Q: How does a binder grip a surface made largely of small or nonpolar side chains, with exposed backbone and scattered acidic groups? That is the problem at this site on a SnoaL-like domain-containing protein from Actinomycetes.

The target sequence is: MTVLNDRTELIELMSHYADIADLKDFDERPGRVFTEQLALDFESVAGIPPATVPLGDYVGILRASFAPWQATYHAITGHAIEVDGDRAAIHAHVRAEHWLADGRRWLVVGFYDNEAVRTPKGWRLSRVKLTASHQENAQLAAVATGSAPEDSTTTAQPASEV

The starting 83-residue minibinder is: MTEIQREAIRYFSRLIRETGVPGIHLEFNEETGFYELRRDRDGRVAANARSSWLAPPFEHAPSLIRAMVERYLEQAREEEAAR

The two are predicted to dock like this:
């Protein structure tokens, strides 16, 4: 019964994780999802070396990265969860889609291999690792956040594929 | 180079200098959209980050820049140990 309840809570925790981006809930939801310090490993999708950061820094990343998109959607499925006392490992598949207002889409598919810890307030993610299996139009991320300009050339210039 | 990129390069370069770690500098790669921490001696990329992770207003950048510098320091220690 306790393990079944933990598994259910951990599945829902991953749904709440997705909702931060997909509902743009950057103010309240992160404190219900993450520990105050957490390990990030997004090297596969973003190049950044793994690091342990304060939650406030990760909230800043999430807000800057997701707020500019017209819409996002994270389908998280295929959970394989192992609970060991007050710690858990969560493996899941993800399909993440990000649309600009004009309909251009950045796609990421891959796997999460996360860690969670039991706290007095419930389970919290203490490590987030994303391994990207495939991406489409990843160059749009820099455009969406204003870090790179839109391509303003005509059809004579080749499209960027990443 | 955009104004955002120039501001980012100025700020991130200051963060790198404040670490006291010599022999590295930051560039923006227009082809990939990544910031690259490059080694001064041979120009090789020691660490990088997709620019969407270091987007304005940059207040979260110190943790990420530190992670990039630490990756370089790990490489430097490994190279020294291999001599």

A: It has to match the shape while giving buried polar groups partners. All structures and binding effects here are computed estimates, untested by experiment. Each round is compared with the reference, the best design so far.

Q: How is binder replacement Arg71Gln predicted to change binding?

A: It erodes binding sharply. Arg71, in the binder's second helix, forms a salt bridge with target Glu43 and rests against target Pro49. Neutral glutamine keeps only the proline contact, so the charge pair probably matters. Arg71 stays.

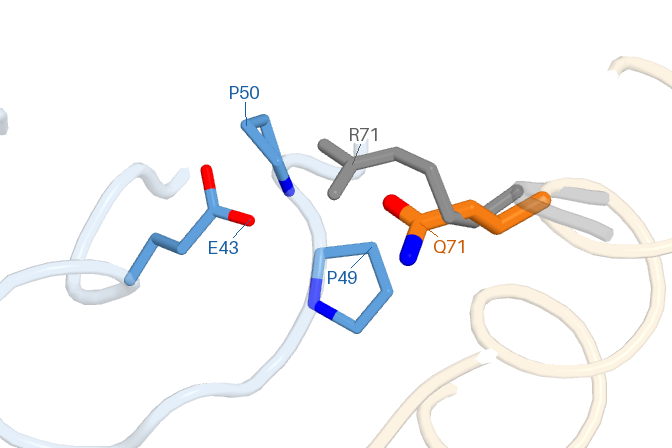
Arg71Gln, with the old side chain gray, the new one orange, and target Glu43, Pro49 and Pro50 blue. These views use one predicted model apiece and draw its polar contacts as dashes; the description keeps to bonds found in a majority of the models.

Q: Is the predicted effect of Phe34Ile on affinity positive, negative or null?

A: Negative. From the binder's second strand, the phenylalanine ring lies against target Ala46. Isoleucine is also hydrophobic but makes no lasting contact, perhaps for lack of reach. Phe34 stays.

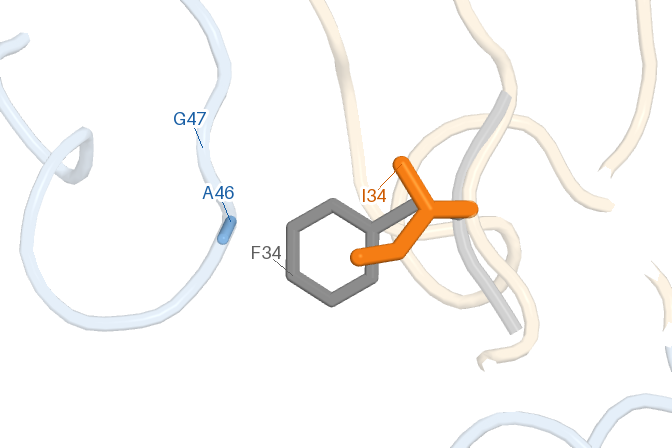
Phe34Ile with target Ala46 and Gly47.

Q: What consequence does Ala49Pro have for modelled binding?

A: It becomes weaker, so Ala49 stays. Either residue in this third-strand position touches target Ile48. Despite new contacts elsewhere, binder Asn48 loses its backbone hydrogen bond to target Ile48, binder Ser52 its bond to target Ser65, and binder Phe34 its contact. Proline's constrained backbone may distort the strand.

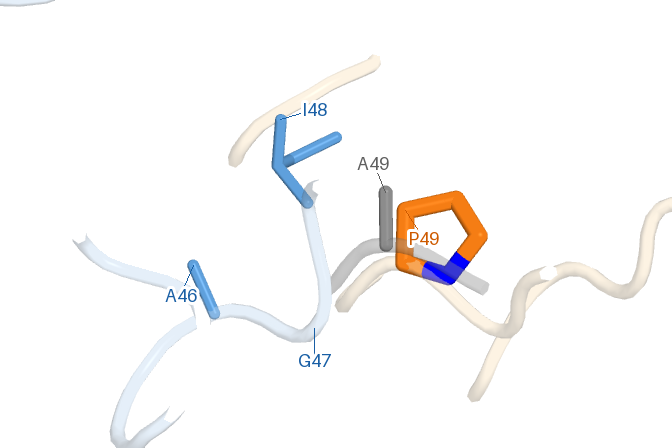
Ala49Pro with target Ala46, Gly47 and Ile48.

Q: Should Gln5Asn be considered a gain-of-binding variant?

A: Yes, it is predicted to gain binding and becomes the reference. Glutamine, in the binder's first helix, hydrogen-bonds to the backbone of target Ser147. Asparagine both bonds to that serine and nestles against it, while binder Thr2 gains a bond to the backbone of target Gly146. The shorter amide may let this loop sit closer.

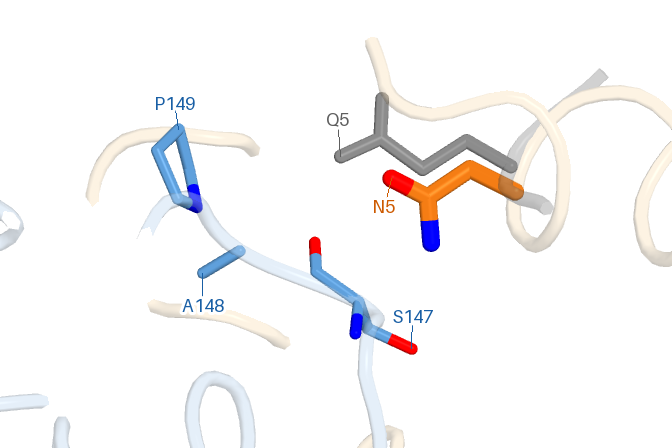
Gln5Asn with target Ser147, Ala148 and Pro149.

Q: Is Ser51Leu predicted to be the better binder?

A: No, predicted far worse. This binder loop serine only grazes target Ala142 and Ser147. Leucine presses against Ser147 and contacts appear elsewhere, but the new Thr2 bond disappears and binder Ser52 leaves target Ala141. The bulk probably displaces its neighbors. Ser51 stays.

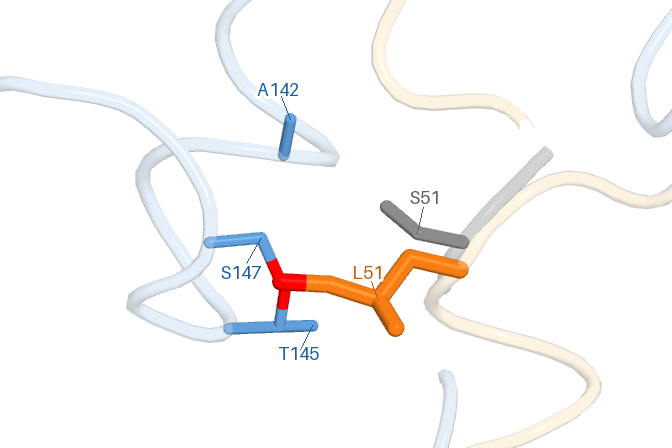
Ser51Leu with target Ala142, Thr145 and Ser147.

Q: How does Glu59Arg/Arg71His change predicted binding?

A: It erodes it greatly, and neither replacement is kept. In the second helix, Glu59 skims target Asp57, whereas arginine finds no stable partner. His71 retains target Pro49 but not the salt bridge, and binder Ser52 loses target Ala141 and Thr145. The missing bridge echoes Arg71Gln, though the two replacements cannot be separated.

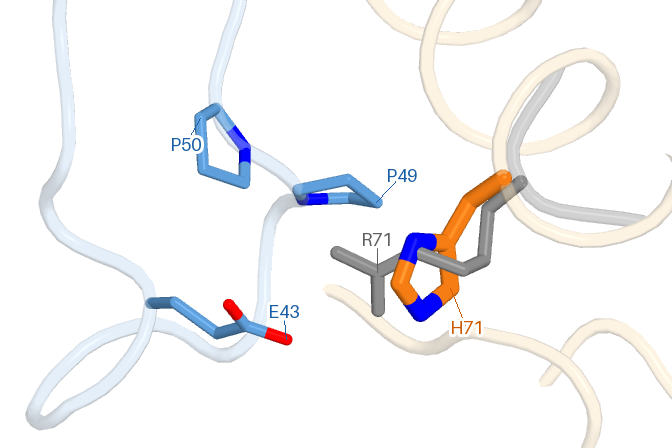
Arg71His with target Glu43, Pro49 and Pro50.

Q: Is the expected effect of Glu31Phe positive, negative or null?

A: Negative, so Glu31 stays. Neither side chain at this binder loop position consistently touches the target, and the contacts leave the result unexplained.

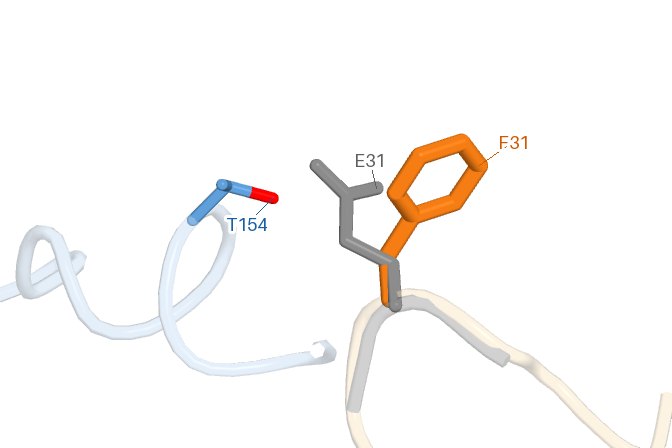
Glu31Phe with target Thr154.

Q: What follows for binding from Asn48Arg/Ser63Ala?

A: Predicted binding becomes stronger, and both replacements enter the reference. Binder position 48, in the third strand, keeps its backbone bond to target Ile48. In the second helix, Ser63 gives up a hydrogen bond to target Asp57, and alanine just brushes target Ala51, Thr52 and Val53. Binder Ser52 also loses target Thr145. These contacts do not explain the gain, and neither replacement alone can be credited.

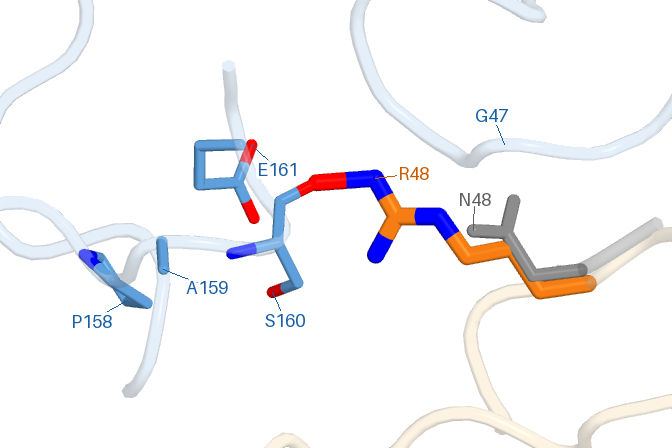
Asn48Arg with target Gly47 and Pro158 through Glu161.

Q: Does Ser51Ala count as a gain-of-binding variant?

A: No, it is predicted to be about neutral, and Ser51 stays. Alanine still grazes target Ser147, though no longer Ala142. Taken with the leucine result, this suggests that small size matters more here than the hydroxyl.

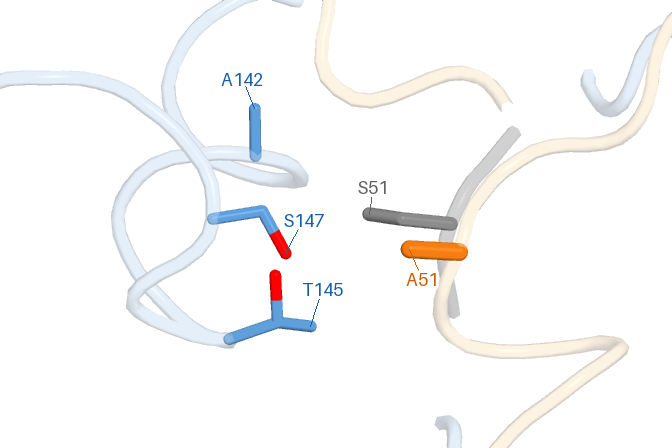
Ser51Ala with target Ala142, Thr145 and Ser147.

Q: Is Arg48Gly expected to bind better?

A: No, predicted worse, so Arg48 stays. The backbone bond to target Ile48 survives, leaving no contact change to account for the loss. Glycine's flexibility may make the binder strand less stable.

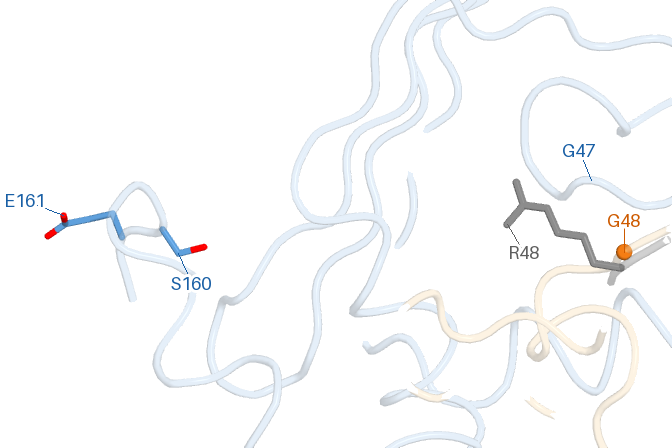
Arg48Gly with target Gly47, Ser160 and Glu161.

Q: What does Phe34Trp/Arg71Tyr do to binding?

A: It erodes predicted binding severely, and both are dropped. Tryptophan touches target Gly47 as well as Ala46, and binder Arg50 gains a hydrogen bond to target Gln135. Tyrosine keeps target Pro49 but cannot form the Glu43 salt bridge, and binder Met68 loses Pro49. The lost charge pair is again a plausible cause, while tryptophan's own effect is unknown.

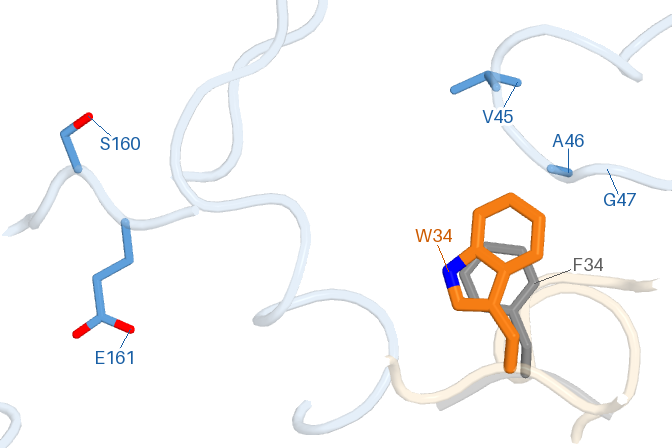
Phe34Trp with target Val45, Ala46, Gly47, Ser160 and Glu161.

Q: Is His60Thr positive, negative or null for affinity?

A: Negative, by prediction. Histidine, in the binder's second helix, lies against target Asp57 and Gly60. Threonine trades Gly60 for target Ile61, which binder Leu64 loses, while binder Ser52 gains contacts with target Ser65. A flat ring may cover the surface at glycine better than a short, branched side chain does. His60 stays.

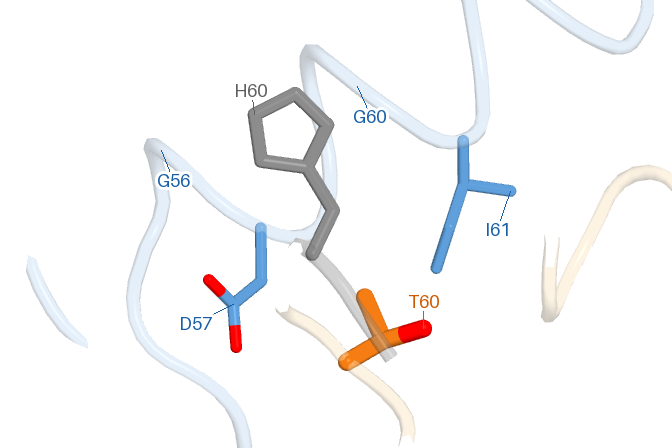
His60Thr with target Gly56, Asp57, Gly60 and Ile61.

Q: What consequence does Ala61Ser have?

A: Modelled binding becomes stronger, making this the reference. Alanine, in the same helix, has no persistent target contact, and serine only lightly touches target Ile61. Binder Trp53 meanwhile loses target Ile48. A subtle repositioning is possible, but the contacts offer no clear reason for the gain.

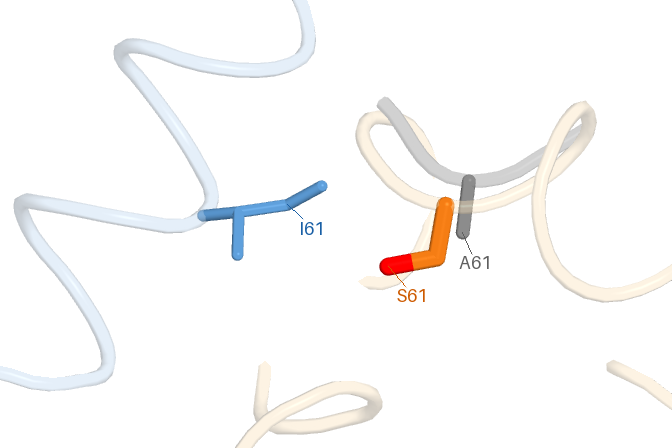
Ala61Ser with target Ile61.

Q: Should Asn5Asp be considered a gain of binding?

A: No, it is predicted to lose binding. Asparagine bonds to the backbone of target Ser147 and lies against that residue. Aspartate loses both interactions, although binder Trp53 regains target Ile48. Similar in size but charged, aspartate lacks the amide's hydrogen-bond donor, which probably explains the difference. Asn5 stays.

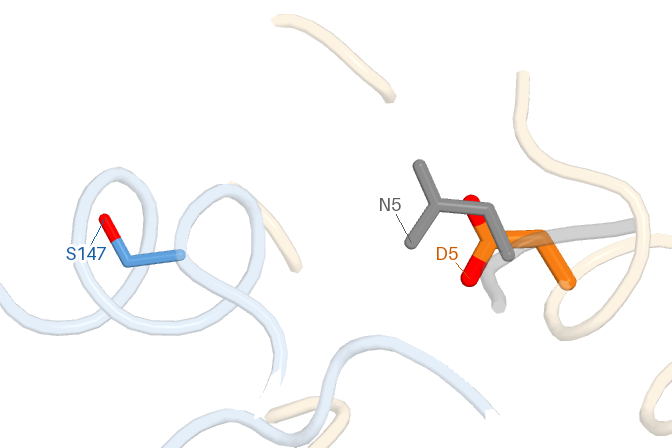
Asn5Asp with target Ser147.

Q: Is Ile4Ala/His60Ser the better binder?

A: No, predicted worse, and neither is kept. Ile4, in the first helix, rests on target Gly146, which alanine does not reliably reach. Ser60 loses target Gly60 and hardly meets Asp57. Binder Arg50 and Ser52 lose hydrogen bonds to target Ala138 and Ser65 respectively, and binder Trp53 swaps target Tyr58 for Ile48. Either truncation could contribute.

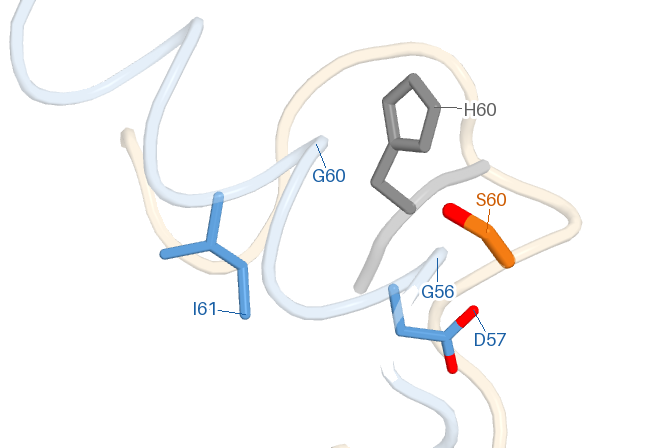
His60Ser with target Gly56, Asp57, Gly60 and Ile61.

Q: How does Arg50Ala change binding?

A: It leaves predicted binding about as is, and Arg50 stays. From the third strand, arginine hydrogen-bonds to the backbones of target Val45 and Ala138. Alanine forfeits those bonds, and binder Asn5 fits less closely against target Ser147, but the backbone bond and close contact with target Ala46 remain. This position seems to work mainly through its backbone.

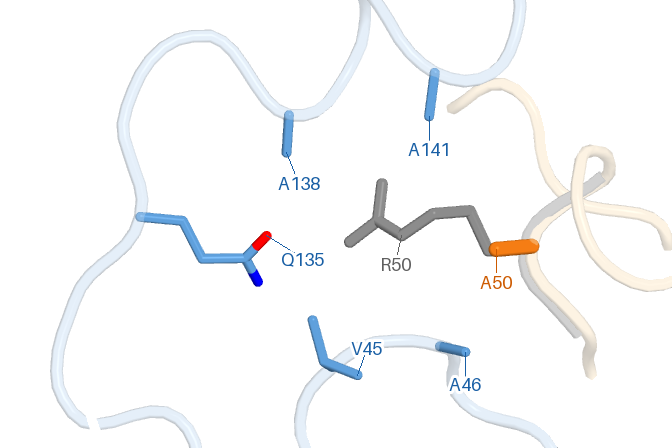
Arg50Ala with target Val45, Ala46, Gln135, Ala138 and Ala141.

Q: Which design is best overall?

A: The one carrying Gln5Asn/Asn48Arg/Ala61Ser/Ser63Ala, predicted to bind far better than the start, with a confidently modelled interface.

Its sequence is: MTEINREAIRYFSRLIRETGVPGIHLEFNEETGFYELRRDRDGRVAARARSSWLAPPFEHSPALIRAMVERYLEQAREEEAAR

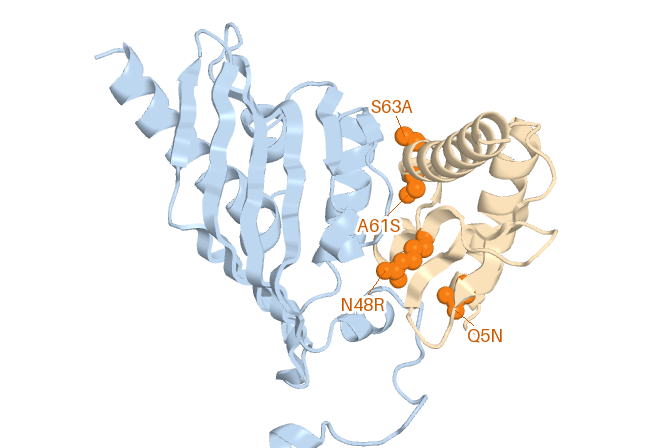
The final complex, with the target pale blue, the binder pale orange, and side chains that differ from the start as orange spheres.

Q: What does this target want from a binder?

A: The predictions favor arginine at binder position 71, opposite target Glu43, since every variant lacking it falls far behind. They favor a short, neutral amide at 5 beside target Ser147, and rings at 34 and 60 against target Ala46 and Gly60. Binder positions 48 and 50 bond backbone to backbone with target Ile48 and Ala46. Binder Trp53, Leu64 and Met68 cover the hydrophobic patch around target Phe42, Ile48, Pro49 and Ile61, though they are never varied here. Serine at binder position 61 and the Arg48/Ala63 pair are also favored, for unclear reasons.

In the binder, the predictions argue against glycine at 48, proline at 49, bulk at 51, aspartate at 5 and phenylalanine at 31. Added contacts are no promise of stronger predicted binding when they come at the cost of the salt bridge or the fit of neighboring residues.